# Side-chain swaps in a nanobody against a Deinococcus KTSC protein

The target is a KTSC domain-containing protein from Deinococcus, and the sequence used may be just one domain of it.

Target sequence: MQRTPVTSSVIKSAGYDPRTRVLEIELHNASVYRYYDLDSEAYQQFLDAPSKGTHLNQMIKPNYIYNEVTSDIEDEENHSLM

Starting nanobody (VHH): QVQLVESGGGLVQAGGSLRLSCAASGRKSYAIFSGWFRQAPGKEREIVGAIETGTGRTYYADSVRGRVTISRDYAQNTVYLQMNSLKPEDTAVYYCAAARRIIRNWNNAAGEYDYWGQGTQVTVSS

The two are predicted to dock like this:
């Protein structure tokens, strides 16, 4: 998913796919999270929030299923060392 | 509640093709993982394959060795199973299933699926 930089002390970039209804959030610490079944109105509210970090924690995390996106690089190295 | 409805089953000659559909409807019908399972008479239910939302990554059982393709139409909230080069041993009732979570071990995960269709019969004649 393509992500666009945002102005936030916590969030580095955000991307949204209205087709899949998936929001992808990259944090400044390099962690990436996916939030599921989030409609375009909910995404617009996130974009319009005075603090995107606060909005993520108070309005998105409690209401949407999500997971951290993990890197496959370590898994590939482990498989290679068989 | 969530309703999954399979269609497209039927009788087909060996070597033929079928496309199964699984239409999802109802409140909270959004699936993070969708899977196709099958059960032949007298046998245990087995996974055919799965698809993950977001990535579009697909997973397939060895028994179907590149003969099947799973795809998804998000607008119609429908998952497809395209089956080619069908064999008599593919004869089974085919079920679609959906989960509102990530499934880490896709191959041994029937208990992870929240919703199940009622199944559609596929019969492959020799």
């Amino acid at each position: 998913m393509q992500r666009t930089p945002v102005t936030s002390s916590v969030i580095k970039s955000a991307g949204y796919d209205p087709r899949t209804r998936v929001l992808e959030i990259e944090l400044h610490n390099a962690s990436v999270y996916r939030y599921y079944d989030l409609d375009s109105e909910a995404y617009q509210q996130f974009l319009d929030a005075p603090s995107k970090g606060t909005h993520l924690n108070q309005m998105i995390k409690p209401n949407y299923i999500y997971n951290e996106v993990t890197s496959d690089i370590e898994d590939e190295e482990n498989h290679s060392l068989m | 509640q969530v309703q999954l409805v399979e269609s497209g089953g039927g009788l087909v000659q060996a070597g033929g093709s079928l496309r199964l559909s699984c239409a999802a409807s109802g409140r909270k019908s959004y699936a993070i993982f969708s899977g196709w399972f099958r059960q032949a008479p007298g046998k245990e239910r087995e996974i055919v394959g799965a698809i993950e939302t977001g990535t579009g990554r697909t997973y397939y059982a060895d028994s179907v060795r590149g003969r099947v393709t799973i795809s998804r139409d998000y607008a119609q909230n429908t998952v497809y199973l395209q089956m080619n080069s069908l064999k008599p041993e593919d004869t089974a009732v085919y079920y679609c299933a959906a989960a509102r979570r990530i499934i880490r071990n896709w191959n041994n995960a029937a208990g992870e699926y929240d919703y199940w269709g009622q199944g559609t019969q596929v019969t492959v004649s020799s």

The site centered on the target's strand residues Y36 and N67, with loop residues R19, T20, D37 and I65 around them. The nanobody reached it mainly through Y30 and I32 in CDR1, R100 and I102 in CDR3, and framework Y74. Numbering is sequential along each chain rather than an antibody scheme.

All structures and binding effects here are model predictions, and experiments might show something different.

## T53V and R100N

In the starting nanobody, CDR2's T53 grazed target V22 and Y36, while R100 lay against target I65. The predicted effect of swapping both was negative, and the variant had no reliable placement. Asparagine may be too short to cover I65, but valine also removed a hydroxyl, so neither swap can be blamed alone.

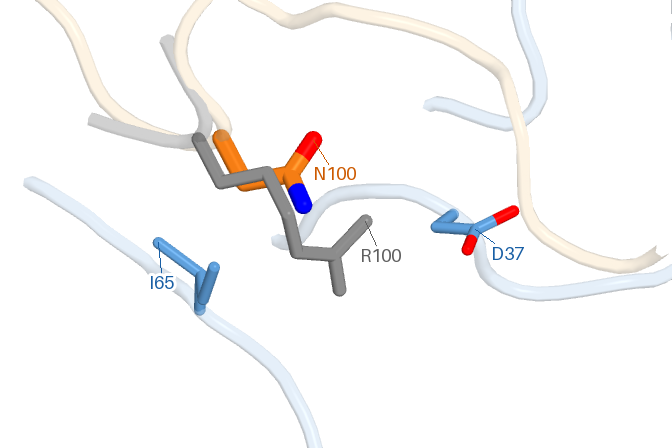
R100N laid onto the earlier pose near target D37 and I65, with the old side chain gray, the new one orange and target residues blue. These views use one predicted model apiece and draw its polar contacts as dashes; the text follows the consensus of the predictions, so the two can differ.

## G54Y

G54, also in CDR2, made only faint contact with target V22. Tyrosine here had a strongly negative predicted effect, leaving the binding mode uncertain. Trading glycine for a large ring probably required an adjustment that this sequence did not support.

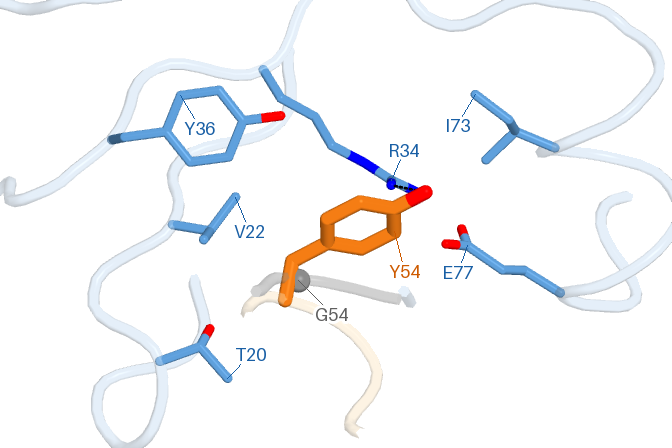
G54Y with target T20, V22, R34 and Y36.

## I32F and R100V

Nanobody I32 rested against target Y36 and I65, and R100 shared the I65 contact. Together, the swaps were strongly negative in the prediction, and no convincing complex emerged. Phenylalanine might crowd this hydrophobic patch, or valine might fall short of it.

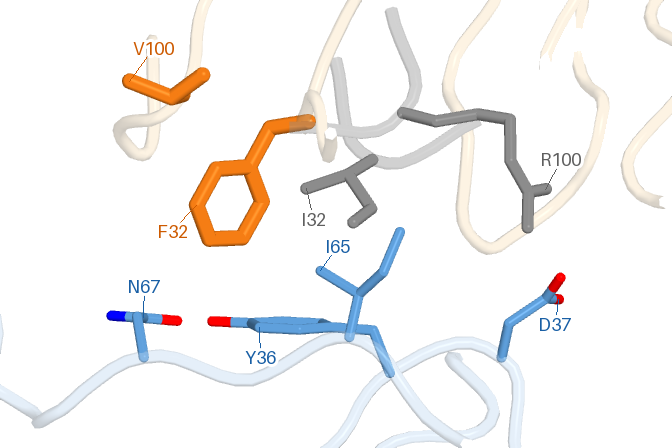
I32F and R100V beside target Y36, D37, I65 and N67.

## T53S

This swap took a methyl group off T53, which brushed target V22 and Y36. The predicted effect was positive, and the design became the current lead. The nanobody shifted, with S53 keeping only a light touch on Y36. No added contact explains the gain, though a smaller side chain may have let CDR2 settle more comfortably.

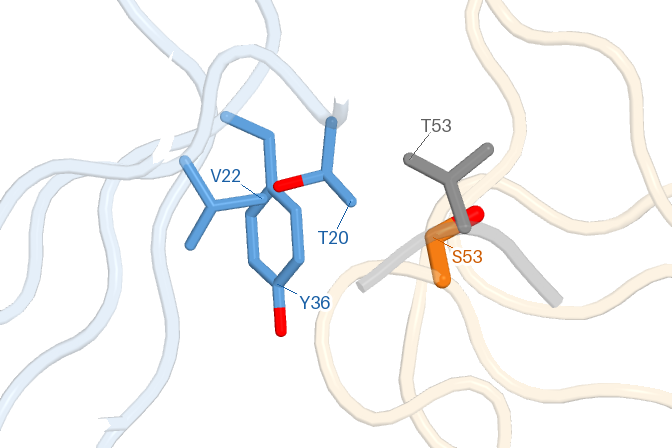
T53S near target T20, V22 and Y36.

## G54Y and A110E

In the current lead, G54 skimmed target T20 and V22, and CDR3's A110 had no consistent target contact. The pair produced a large negative predicted effect and could not be placed reliably. The tyrosine was a plausible cause given its earlier result, but this design did not separate the two swaps.

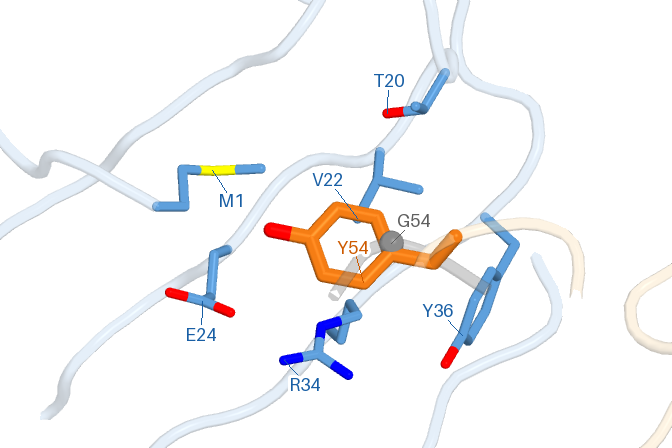
G54Y among target M1, T20, V22, R34 and Y36.

## G54Y on the S53 background

Here tyrosine alone replaced G54 and its faint contacts with target T20 and V22. The prediction was strongly negative, again with no settled binding mode. Serine next door was evidently not enough to accommodate the ring, and the loss did not require A110E.

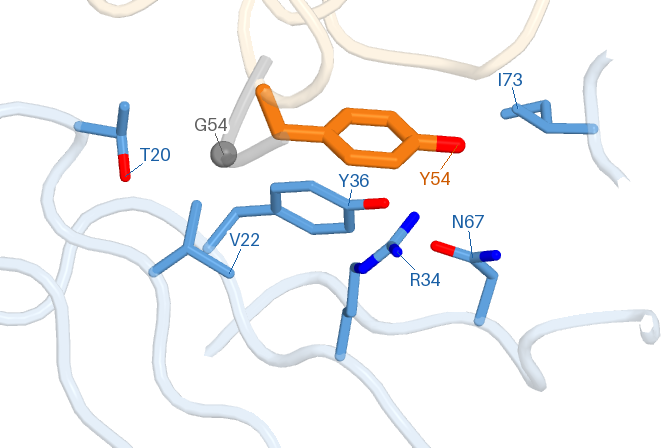
G54Y with target T20, V22, R34, Y36 and I73.

## Y30L

Nanobody Y30 hydrogen-bonded to the backbone of target T20 and lay against target Y36 and D37. With leucine, the predicted effect was sharply negative and the placement became unreliable. Leucine is hydrophobic but has neither a flat ring nor a hydroxyl, and one or both probably mattered.

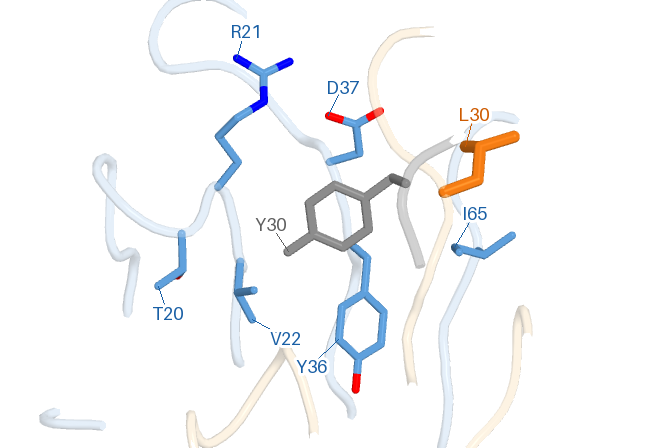
Y30L laid onto the earlier pose by target T20, Y36 and D37.

## G54Y and G56E

Two CDR2 glycines were swapped together: G54, which grazed target T20 and V22, and G56, which had no steady contact. The predicted effect was positive, so both joined S53 in the current lead.

The nanobody moved on the target. Y54 hydrogen-bonded to the backbone of target M1 and nestled among M1, D17, T20, V22 and R34, while E56 formed a salt bridge with target R19. Since G54Y alone had been unfavorable on the same background, E56 made the difference to how the ring fared, perhaps by holding the loop where it could fit. G56E was never tried alone, so the tyrosine's share of the gain is unknown.

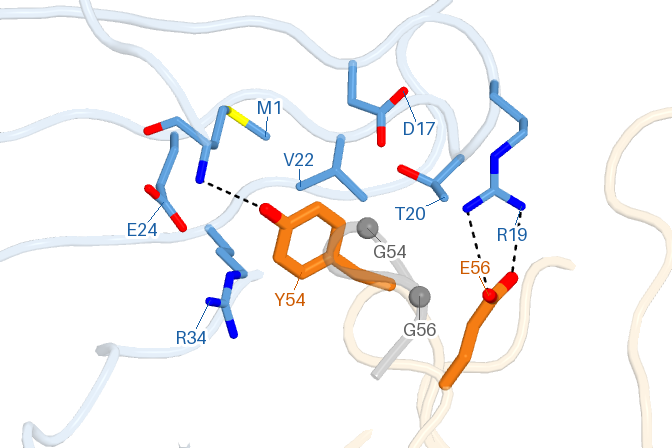
G54Y and G56E with target M1, D17, R19, T20, V22 and R34.

## S53Y

Nanobody S53 was only just in contact with target Y36. A strongly negative predicted effect followed the swap to tyrosine, with no dependable pose. Alongside the gain from T53S, this suggested that the position had little room.

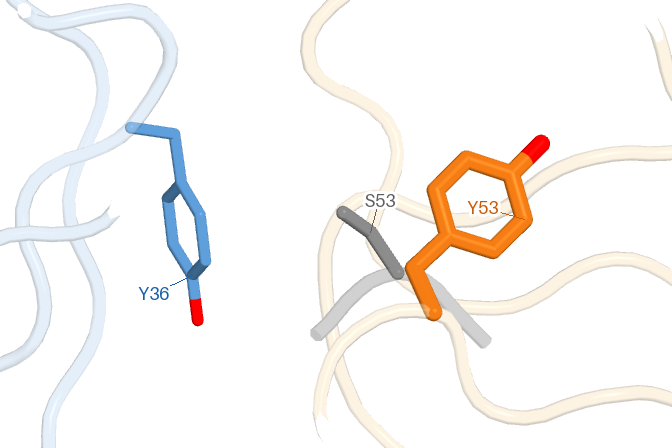
S53Y next to target Y36.

## I102Y

In CDR3, I102 sat against target N67. Tyrosine came out positive in the prediction and was carried into the current lead. It kept the N67 contact and also reached I73 in a target helix, so the longer side chain probably helped by bridging strand and helix.

The pose shifted too. Nanobody S53 now pressed against target Y36, and T55 met target E77. On the other hand, framework Y74 lost its contact with target R19, and nanobody E52 came close to the like-charged E77. The gain was the net result of this rearrangement.

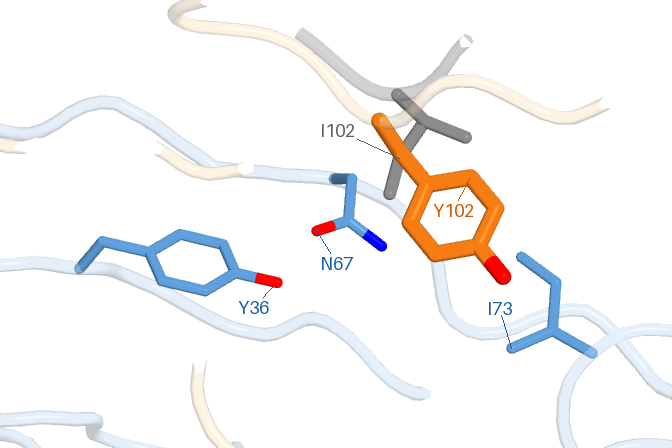
I102Y with target Y36, N67 and I73.

## Y54E

Nanobody Y54 bonded to the target's M1 backbone and contacted M1, D17, T20, V22 and R34. Glutamate made the predicted effect strongly negative, and no clear binding mode remained. An acid might in principle pair with R34, but it would also approach D17 and give up the ring's broad surface.

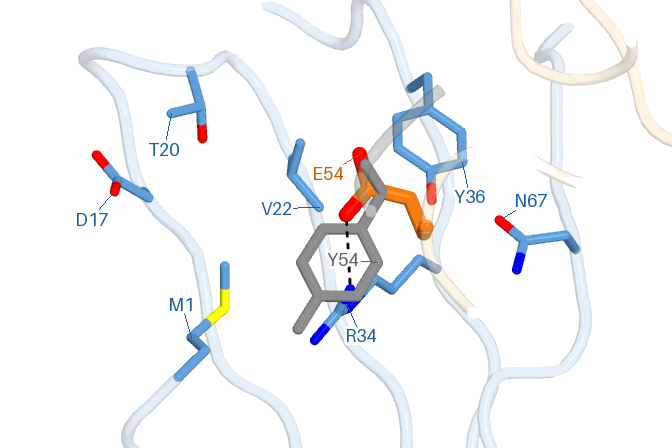
Y54E among target M1, D17, T20, V22 and R34.

## Y54Q

Glutamine offered a neutral polar replacement for the same ring and its contacts, from target M1 across to R34. The prediction was heavily negative and the placement uncertain. Charge repulsion alone was therefore an unlikely explanation for Y54E, and the loss of tyrosine's shape and reach fits both results.

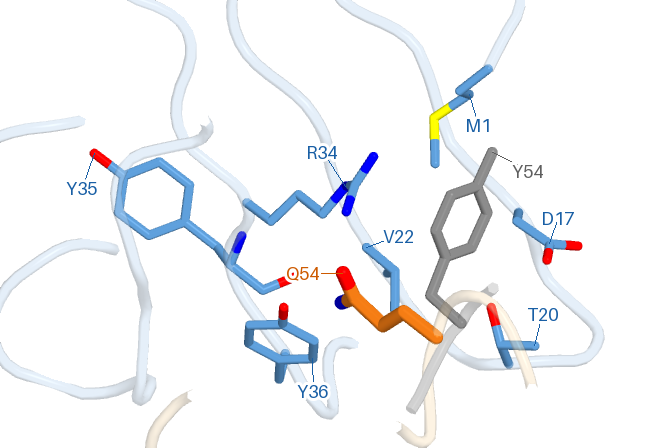
Y54Q laid onto the earlier pose near target M1, D17, T20, V22 and R34.

## Y102K

Nanobody Y102 spanned target N67 and I73. For lysine, the predicted effect was negative by a wide margin, with no trustworthy pose. Isoleucine and tyrosine both offer substantial nonpolar surface, which a flexible, charged lysine probably replaced poorly.

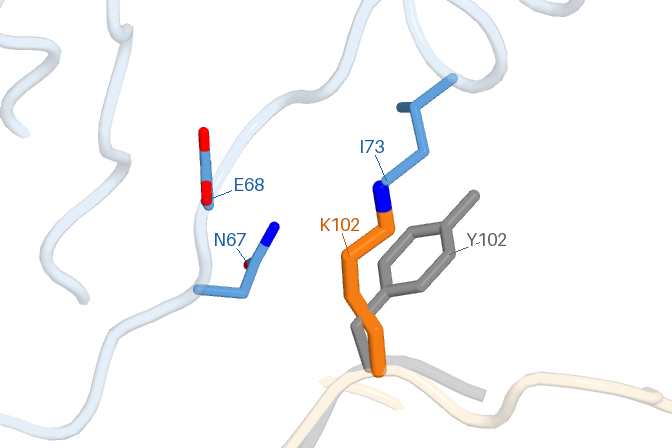
Y102K laid onto the earlier pose by target N67, E68 and I73.

## Y30D and Y54P

This design replaced two nanobody tyrosines: Y30, which contacted target T20, Y36 and D37, and Y54, which covered the patch around target M1 and V22. The predicted effect was strongly negative, and the complex was poorly defined. Both rings and their hydrogen bonds to the target backbone went at once. Aspartate could also repel D37 and proline could distort CDR2, but these effects cannot be separated.

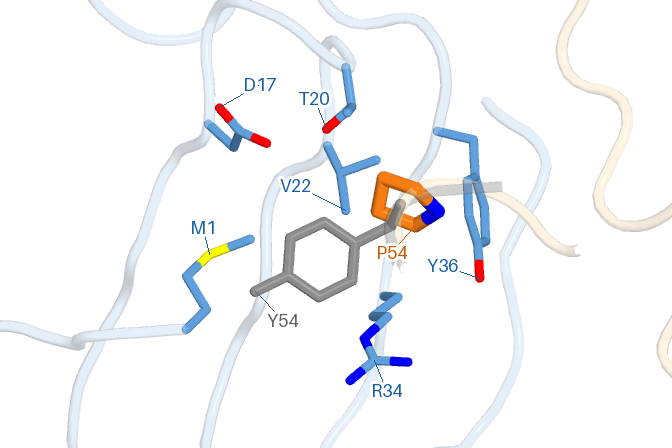
Y54P laid onto the earlier pose with target M1, D17, T20, V22 and R34.

## Y30N

Y30 still held its hydrogen bond to the target's T20 backbone and its contacts with Y36 and D37. Asparagine gave a large negative predicted effect and no reliable placement. It can form hydrogen bonds but is much shorter than tyrosine. Taken with Y30L, this suggested that neither polarity nor hydrophobicity was sufficient by itself.

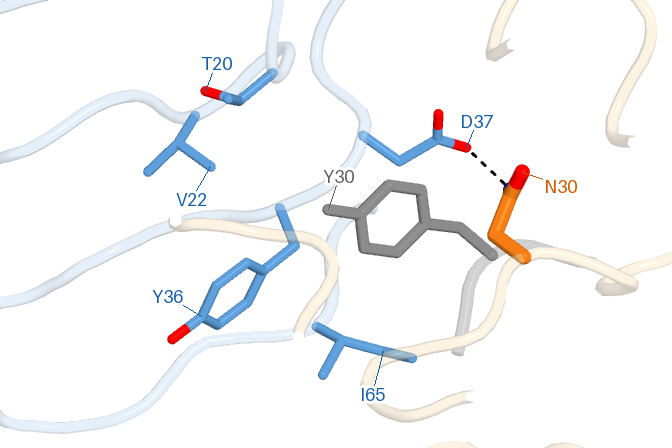
Y30N near target T20, Y36 and D37.

## Y54F and R57W

Nanobody Y54 was hydrogen-bonded to the target's M1 backbone. R57, also in CDR2, lay along target E76, making both a salt bridge and a hydrogen bond to its backbone. The double swap was strongly negative in the prediction, and its pose was unresolved. It removed the tyrosine hydroxyl and the arginine charge together, so it did not show whether phenylalanine alone would be tolerated.

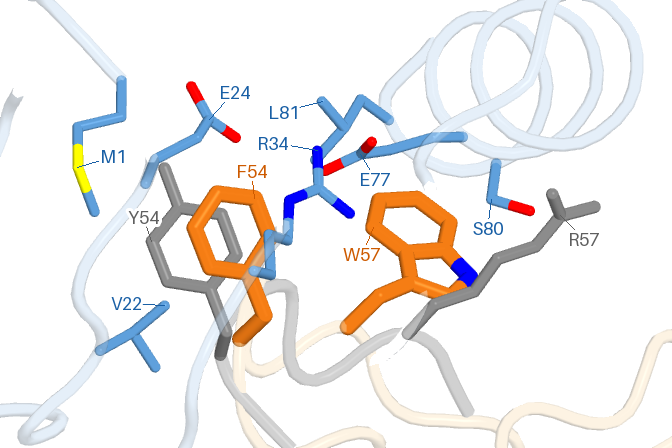
Y54F and R57W with target M1, V22, R34 and E77.

## S53W

In the current lead, S53 sat snugly against target Y36. Tryptophan's predicted effect was strongly negative, without a credible binding mode. As with S53Y, crowding was the likely reason.

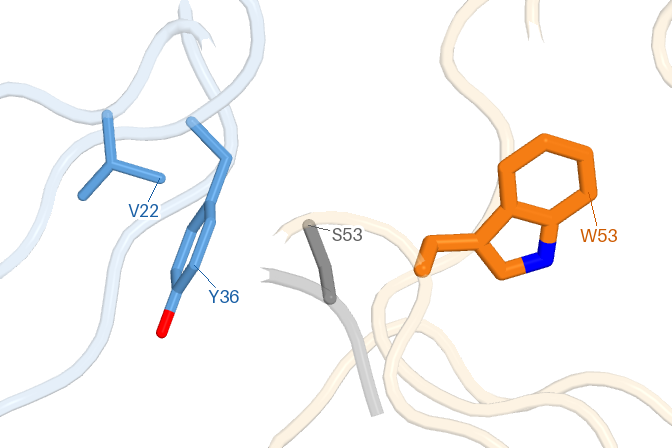
S53W beside target V22 and Y36.

## The best design

The best design carried T53S, G54Y, G56E and I102Y. Its predicted effect relative to the start was strongly positive, and its interface was modelled with confidence.

Final sequence: QVQLVESGGGLVQAGGSLRLSCAASGRKSYAIFSGWFRQAPGKEREIVGAIESYTERTYYADSVRGRVTISRDYAQNTVYLQMNSLKPEDTAVYYCAAARRYIRNWNNAAGEYDYWGQGTQVTVSS

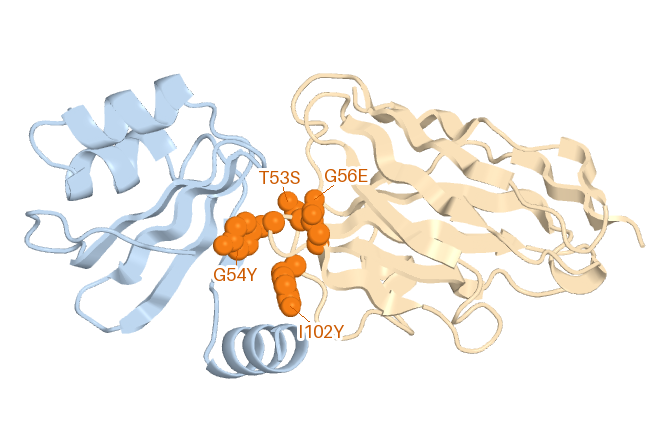
The whole final complex, with the target pale blue, the nanobody pale orange and side chains that differ from the start as orange spheres.

## What this target wants from a binder

The predictions favored tyrosine at three nanobody positions. Y30 linked the target's T20 backbone to Y36 and D37, Y54 covered the patch around target M1, V22 and R34, and Y102 bridged target N67 and I73. Y54 was favorable only in company with E56, which paired with target R19. Position 53 did best with a small serine against target Y36.

Nanobody I32 and R100 covered target I65, while R57 paired with target E76. Keeping them is the cautious choice, although they were only changed in double swaps. Nanobody R104 made a salt bridge with target D72, a hydrogen bond to T70 and a contact with I73, but was never varied. Nor was E52, whose closeness to target E77 remained a possible weakness.

The predictions argued against bulky rings at 53, leucine or asparagine at 30, glutamate or glutamine at 54, lysine at 102, and tyrosine at 54 without its glutamate partner at 56.